# Designing a nanobody against a DUF5655 domain

The surface this nanobody covers is largely helical. Two short stretches of helix and the loop between them present leucines, prolines and a methionine, interspersed with charged side chains. They belong to the target, a DUF5655 domain-containing protein from Eubacteriales. Every structure and binding effect described here is computed, not measured.

Target sequence: MEVKGAQIERTEDGAVNDLSVDLFFMKQPELLPLYLEIERAVRDRLGDFEVVVQKSQITWKGPGSFAALWLPRWKRPDGRIYVGLSFFLEFQVESPRIPYSTEPYPNRWTHHTSVADLGELDEELMGWLYLSKEFSGRRRRRKS

Starting nanobody: EVQLVESGGGLVQAGGSLRLSCVASGIIRPSVRMAWYRQPPGNERDWVATILLDLTAYADSVKGRFTVSRDNAKNTLYLQMNSLEPEDTATYYCWDYRRNIWGQGTLVTVSS

Co-folded model of the target and the binder:
């Protein structure tokens, strides 16, 4: 896929849309509606954040980066399509919904999960995302 | 109220060509976010091509043989299929992936 010259376009629902998110999903367009529902739901619950589209992921930034969204890297046991989701905590959470976690630095844990529908953005996952967003603010202050 | 209707499918010999059309009705302006998918007999739907404004992307299996285009005045999306092979046999669907609206499909059968 070769993409040149992104354009901002006002959608039928009246939103101004940066085409970078659309470009991220060009080879898997079936994931775009799901991503947009997830982004809207998290924004509604946790407040605004910046969306930064990178080569291999979409990064959400509150005070600092608190989540990464990515194209599927493994098959779920239930076979459902999904958007990958990573978040960052000061401690490790162990859960069947988190097949991978790593601690690249002491007390900085990266957790990887997946979201196949809005029902999976339950109070547990929203709580982890909230803590990740709060942690991003403390991490920035401590680094300085 | 918004509908997508595919047409142009049929039986064609290997090496032949077909042009599929996807006509949108019930919308105020043309969608800039469209895709073609296909479902081979007994299999899942596979991505074929995406068009976003003037930008296009193709599955490796069809690259160089298939071309997606659109005519905004007619609210019509096209898929030009050249050098058809038996493995291209499938029901072809157009999809407005921003509005999440699928067409009903058009069958393409490629005989050897």
């Amino acid at each position: 896929m070769e993409v040149k010259g992104a354009q901002i376009e006002r959608t039928e629902d009246g939103a101004v849309n940066d085409l970078s998110v659309d470009l991220f999903f060009m080879k898997q367009p079936e994931l775009l509606p799901l991503y947009l529902e997830i982004e809207r739901a998290v924004r509604d619950r946790l407040g605004d954040f910046e969306v930064v589209v990178q080569k291999s992921q979409i990064t959400w930034k509150g005070p600092g980066s608190f989540a990464a969204l990515w194209l599927p890297r493994w098959k779920r046991p239930d076979g459902r399509i999904y958007v990958g989701l990573s978040f960052f905590l000061e401690f490790q959470v162990e859960s069947p919904r988190i097949p991978y976690s790593t601690e690249p630095y002491p007390n900085r844990w990266t957790h990887h999960t997946s979201v196949a529908d809005l029902g999976e953005l339950d109070e547990e996952l929203m709580g982890w995302l909230y803590l990740s967003k709060e942690f991003s603010g403390r991490r920035r202050r401590r680094k300085s | 109220e918004v509908q997508l209707v595919e047409s142009g499918g049929g039986l064609v010999q290997a090496g032949g060509s077909l042009r599929l059309s996807c006509v949108a009705s019930g919308i105020i302006r043309p969608s800039v976010r469209m895709a073609w998918y296909r479902q081979p007999p007994g299999n899942e739907r596979d991505w074929v091509a995406t068009i976003l404004l003037d930008l296009t992307a193709y599955a490796d299996s069809v690259k160089g043989r298939f071309t997606v285009s659109r005519d905004n005045a007619k609210n019509t999306l096209y898929l030009q299929m050249n050098s058809l092979e038996p493995e291209d046999t499938a029901t072809y669907y157009c999809w407005d992936y921003r509005r999440n609206i699928w067409g009903q499909g058009t069958l393409v059968t490629v005989s050897s």

Numbering is sequential along each chain and follows no antibody scheme. Edited residues always belong to the binder, and the residues they touch belong to the target. Each variant is made from the best design so far and compared with it.

## Variant 1

The edit is tyrosine in place of Trp95, a CDR3 residue that rests on the target's Pro29 and Glu30. The variant is less likely to bind, by the model. The binder docks differently, and tyrosine touches only Pro29. Its smaller ring probably covers too little of this helix.

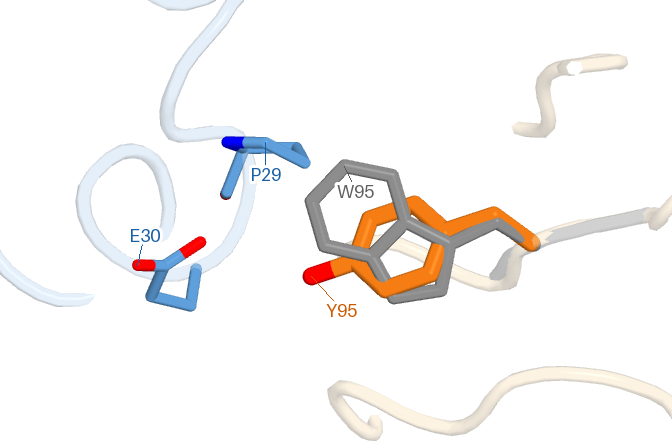
Tyrosine in place of Trp95 near target Pro29 and Glu30, with the old side chain gray, the new one orange and target residues blue. Dashes in these pictures mark polar contacts in a single prediction; the text follows the consensus of the predictions, so the two can differ.

## Variant 2

Threonine goes in place of Val32 in CDR1, which has no steady contact, and glycine in place of Leu53 in CDR2, which lies against target Leu19. The predicted chance of binding hardly moves. The pose changes and neither new residue holds a contact, suggesting that Leu53 is dispensable. The starting design stays.

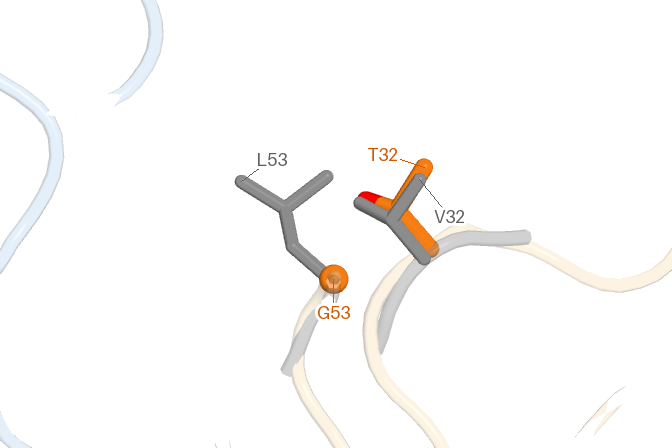
Threonine in place of Val32 and glycine in place of Leu53, with no target residue near enough to draw.

## Variant 3

Methionine in place of Arg33 removes a CDR1 salt bridge to target Asp22. By the model, this variant is more likely to bind, and it becomes the best design so far.

The pose shifts, and methionine lies against Met26, Pro29 and Leu32. The binder's Ser31 also reaches target Leu19, and its Tyr97 reaches Pro33. A flexible, nonpolar chain among nonpolar neighbors appears to be worth more here than an exposed ion pair, whose charges water already stabilizes.

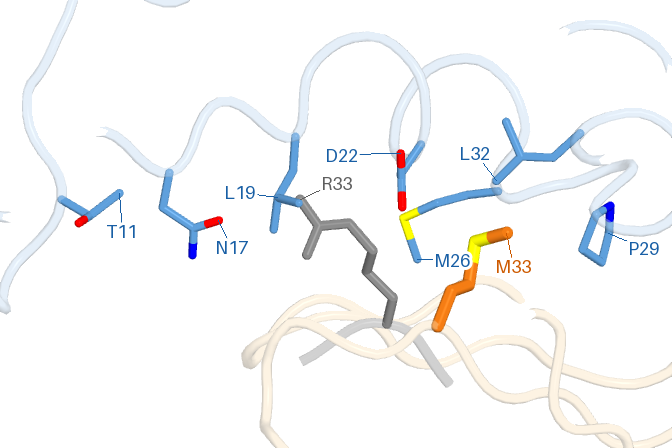
Methionine in place of Arg33, with target Asp22, Met26, Pro29 and Leu32.

## Variant 4

Valine goes in place of Thr50, a CDR2 residue that touches target Met26 and hydrogen-bonds to its backbone. Asparagine goes in place of Trp95, which now covers Pro29, Glu30 and Pro33. The model finds binding less likely, and Met33 remains the only edit kept.

Valine touches Met26 and Pro29 but lacks a hydroxyl for the hydrogen bond, while asparagine makes no steady contact. In the shifted pose, the binder's Tyr37 also loses Pro29 and the Glu30 backbone. Either edit could be responsible.

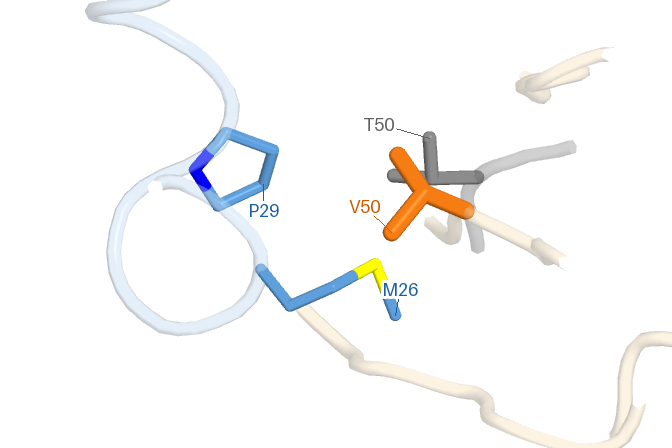
Valine in place of Thr50, beside target Met26 and Pro29.

## Variant 5

Tyr97 in CDR3 spans the target's Leu32, Pro33 and Leu36. With asparagine in its place, the variant is about as likely to bind, by the model, and is not kept. Only the Leu32 contact survives, so broad coverage here seems optional in this design.

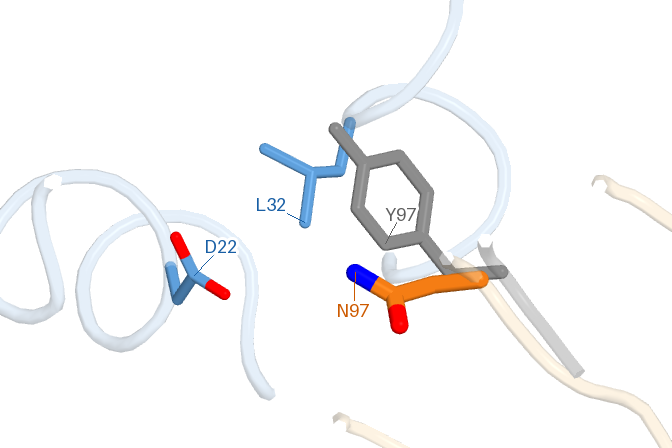
Asparagine in place of Tyr97, with target Asp22 and Leu32.

## Variant 6

Tryptophan in place of Tyr97 sets a larger ring over the same three residues. The modelled likelihood of binding is essentially unchanged, and tyrosine stays. Tryptophan touches Leu32 and Leu36 but not Pro33. The position seems to accept extra bulk without profiting from it.

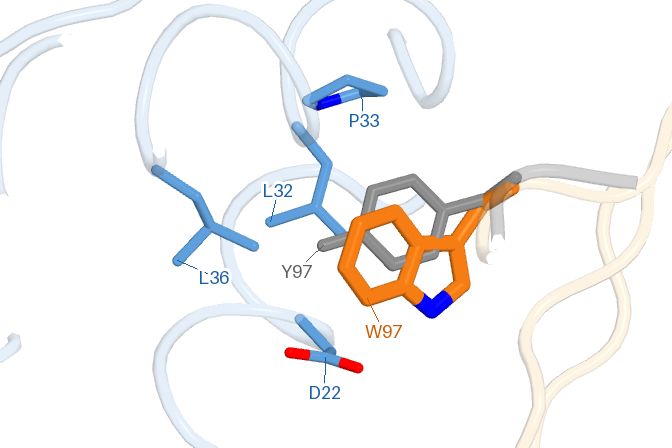
Tryptophan in place of Tyr97, with target Leu32, Pro33 and Leu36.

## Variant 7

The edits are glutamine in place of Ala57, which touches target Met26 from CDR2, and phenylalanine in place of Tyr97, on Leu32, Pro33 and Leu36. Binding becomes less likely in the model, so both are dropped.

Glutamine reaches Met26 and Lys27, while phenylalanine trades all three of tyrosine's contacts for Pro29. Since position 97 tolerates quite different residues, the longer chain at 57 is a plausible cause, though it is not tested alone.

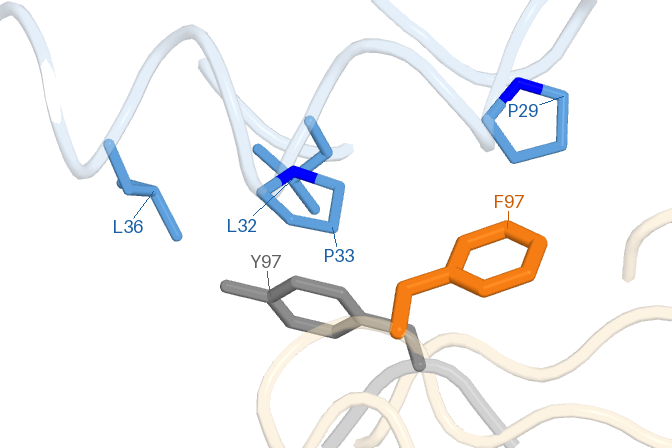
Phenylalanine in place of Tyr97, with target Pro29, Leu32, Pro33 and Leu36.

## Variant 8

Tyrosine goes in place of Thr50, the partner of the target's Met26 backbone, and leucine in place of Thr56, which grazes Met26. Histidine goes in place of Trp95, on Pro29, Glu30 and Pro33. This variant is far less likely to bind, by the model, and is discarded.

No reliable docking emerges, so there are no new contacts to interpret. Crowding at 50 and a smaller ring at 95 are both possible causes.

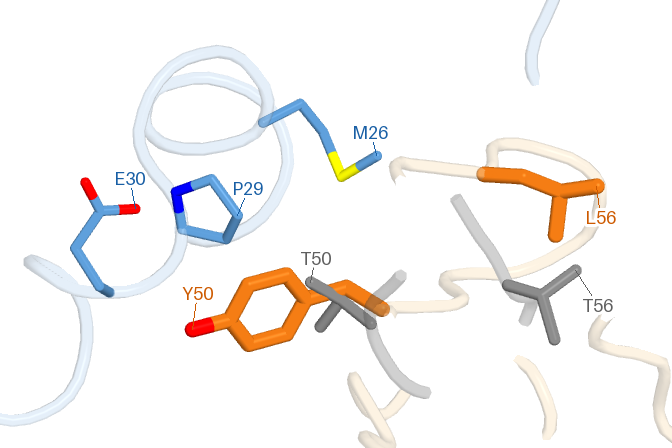
Tyrosine in place of Thr50 and leucine in place of Thr56, with target Met26, Pro29 and Glu30.

## Variant 9

Alanine in place of Leu52 shortens a CDR2 side chain that meets target Asp22, Leu23 and Met26. Tryptophan again goes in place of Tyr97, over Leu32, Pro33 and Leu36. The predicted chance of binding falls sharply, and neither edit is kept.

The model settles on no trustworthy pose. Because Trp97 alone is neutral, the evidence points to Ala52, whose methyl group is probably too short to reach the helix.

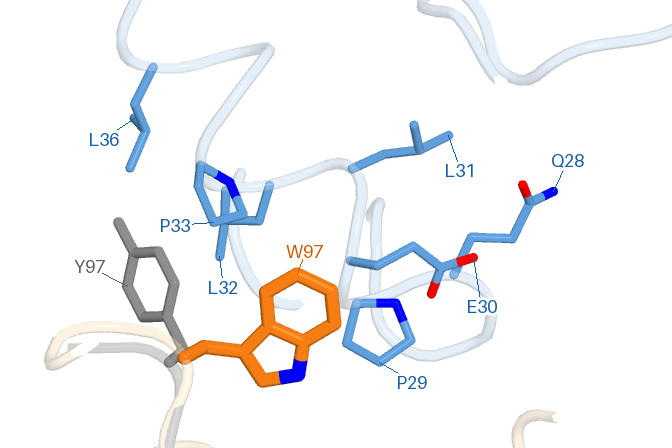
Tryptophan in place of Tyr97, overlaid on the earlier pose near target Leu32, Pro33 and Leu36.

## Variant 10

Asparagine goes in place of Ser31, which touches target Leu19 from CDR1, and glycine in place of Leu52, on Asp22, Leu23 and Met26. By the model, the variant is much less likely to bind, and it is set aside.

The pose shifts, asparagine has no steady partner, and glycine only brushes Leu23 and Met26. Together with variant 9, this suggests that position 52 needs a substantial side chain.

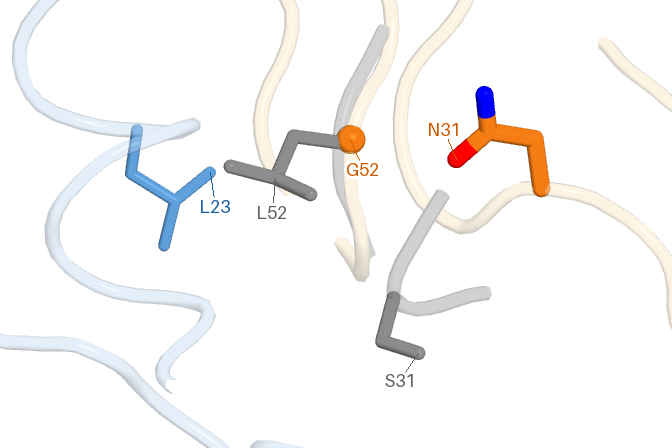
Asparagine in place of Ser31 and glycine in place of Leu52, near target Leu23.

## Variant 11

Isoleucine goes in place of Leu55, a CDR2 residue lying on target Leu23 and Met26. The model sees little difference in the likelihood of binding, so leucine stays. Isoleucine keeps only Met26, and the binder's Arg98 gains a salt bridge to target Asp22. These changes may offset each other, or both may be minor.

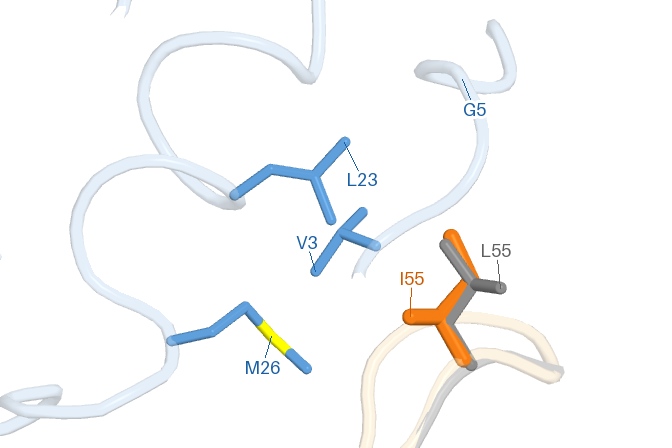
Isoleucine in place of Leu55, with target Leu23 and Met26.

## Variant 12

Phenylalanine goes in place of Met33, which touches target Met26, Pro29 and Leu32. In CDR3, isoleucine goes in place of Trp95 and lysine in place of Tyr97, residues that together cover Pro29 through Leu36. Binding is far less likely, by the model, and none of the edits is retained.

In a shifted pose, phenylalanine keeps methionine's partners and adds Asp22, lysine touches both prolines, and isoleucine makes no steady contact. The loss of tryptophan is a likely contributor, as in the other variants lacking it.

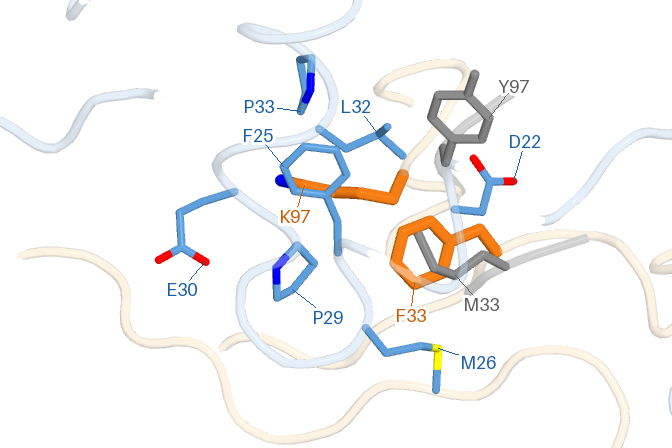
Phenylalanine in place of Met33 and lysine in place of Tyr97, with target Met26, Pro29, Leu32 and Pro33.

## Variant 13

This variant has alanine in place of Ser31 (on target Leu19), isoleucine in place of Leu52 (on Asp22, Leu23 and Met26) and glutamine in place of Thr56 (grazing Met26). It is less likely to bind, by the model, and goes no further.

Alanine and glutamine make only glancing contacts, and isoleucine exchanges Leu23 for Leu19. The binder's Tyr97 leaves target Pro33 and hydrogen-bonds to Asp22. Isoleucine's earlier branch may fit less well, but the edits cannot be separated.

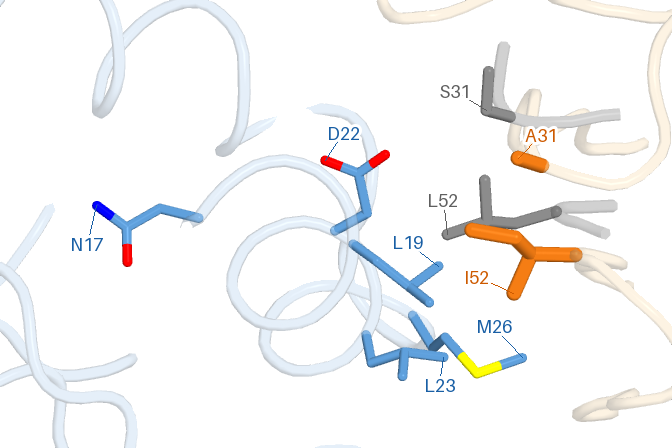
Alanine in place of Ser31 and isoleucine in place of Leu52, with target Leu19, Asp22, Leu23 and Met26.

## Variant 14

Leucine goes in place of Ile51, which skims target Met26. Glutamine goes in place of Leu52 and glutamate in place of Leu55, both of which lie on Leu23 and Met26, with Leu52 also on Asp22. The modelled chance of binding stays about level, and the edits are not kept.

Leu51 has no steady contact, Glu55 touches Leu23, and Gln52 lies against Asp22 and hydrogen-bonds to it. That bond may repay the lost nonpolar contact, so position 52 apparently can be polar if it reaches the helix.

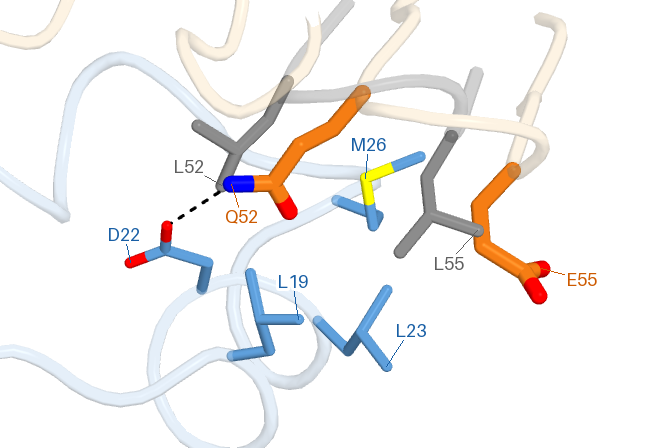
Glutamine in place of Leu52 and glutamate in place of Leu55, with target Asp22, Leu23 and Met26.

## Variant 15

Valine goes in place of Ser31, on target Leu19, and arginine in place of Tyr97, on Leu32, Pro33 and Leu36. Tyrosine goes in place of Arg99, a CDR3 residue without a steady contact. The model rates this variant more likely to bind, and all three edits join Met33 in the best design so far.

Arginine forms a salt bridge with Asp22 while still touching Leu32, as its long chain and charged tip allow. Neither Val31 nor Tyr99 holds a contact. The bridge may help, but indirect effects of the other edits cannot be excluded.

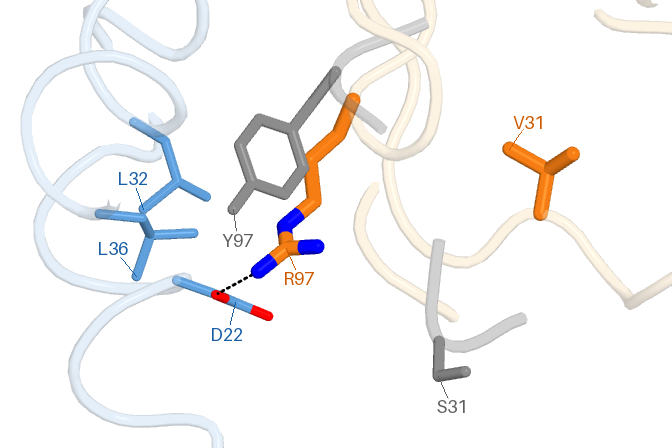
Valine in place of Ser31 and arginine in place of Tyr97, with target Asp22, Leu32 and Leu36.

## Variant 16

Tyrosine goes in place of Val32, which has no steady contact, and phenylalanine in place of Arg97, which bridges to target Asp22 and touches Leu32. Binding is more likely, by the model, and this becomes the best design so far.

Tyr32 lies against Asp22 and hydrogen-bonds to it, Phe97 covers Leu32, Pro33 and Leu36, and the binder's Trp102 reaches target Glu30. The pair seems to divide the work, one serving the acid and the other the nonpolar patch. Phe97 also appears in the poorer variant 7, so its value may depend on its neighbors.

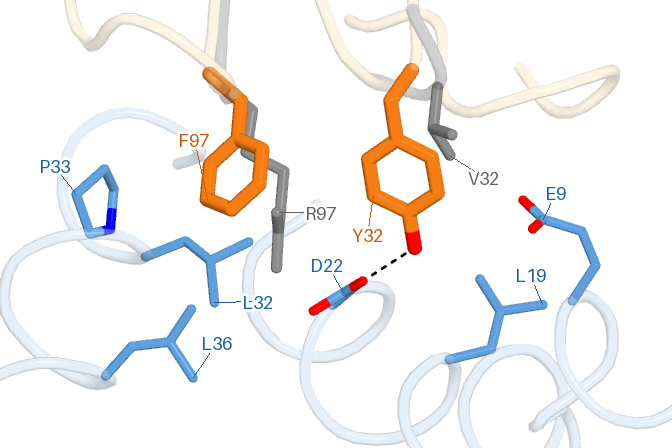
Tyrosine in place of Val32 and phenylalanine in place of Arg97, with target Asp22, Leu32, Pro33 and Leu36.

## Variant 17

Threonine goes in place of Tyr32, the partner of target Asp22. Valine goes in place of Ala35 and alanine in place of Leu53, residues that only brush Pro29 and Leu19, respectively. The variant is much less likely to bind, by the model, and is dropped.

No dependable pose is found. Variant 2 tolerates Thr32 and a shortened residue 53, but this design may rely on Tyr32, or valine may crowd Pro29.

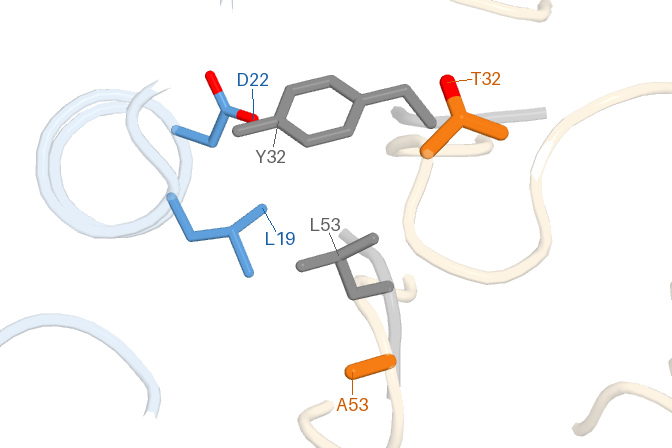
Threonine in place of Tyr32 and alanine in place of Leu53, with target Leu19 and Asp22.

## What this target wants from a binder

The best design overall is variant 16, which carries Val31, Tyr32, Met33, Phe97 and Tyr99. By the model, it is far more likely to bind than the starting nanobody, and its interface is predicted with confidence.

Final nanobody: EVQLVESGGGLVQAGGSLRLSCVASGIIRPVYMMAWYRQPPGNERDWVATILLDLTAYADSVKGRFTVSRDNAKNTLYLQMNSLEPEDTATYYCWDFRYNIWGQGTLVTVSS

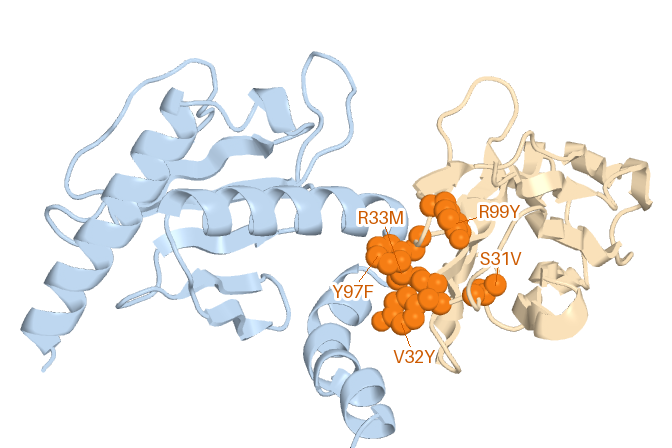
The final complex, with the target pale blue, the binder pale orange and side chains that differ from the start as orange spheres.

The predictions favor nonpolar coverage of the target's Met26, Pro29, Leu32 and Pro33. On the binder, that means a flexible methionine at 33, a broad tryptophan at 95 and a side chain of about leucine's reach at 52. Position 97 is more tolerant, with phenylalanine working well alongside Tyr32.

Polar contacts border this core. The binder's Tyr32 hydrogen-bonds to target Asp22, its Thr50 and Tyr37 to the backbones of Met26 and Glu30, and its Glu44 pairs with Lys75. From the framework, Trp47 adds packing on target Lys27 and Pro29.

The predictions disfavor replacing Trp95 with smaller residues or cutting position 52 to alanine or glycine. Edits to Thr50 also fare poorly, though always alongside the loss of Trp95. A salt bridge to Asp22 is no guarantee of improvement: the model prefers a neutral partner for that acid, with the nonpolar surface beside it well covered.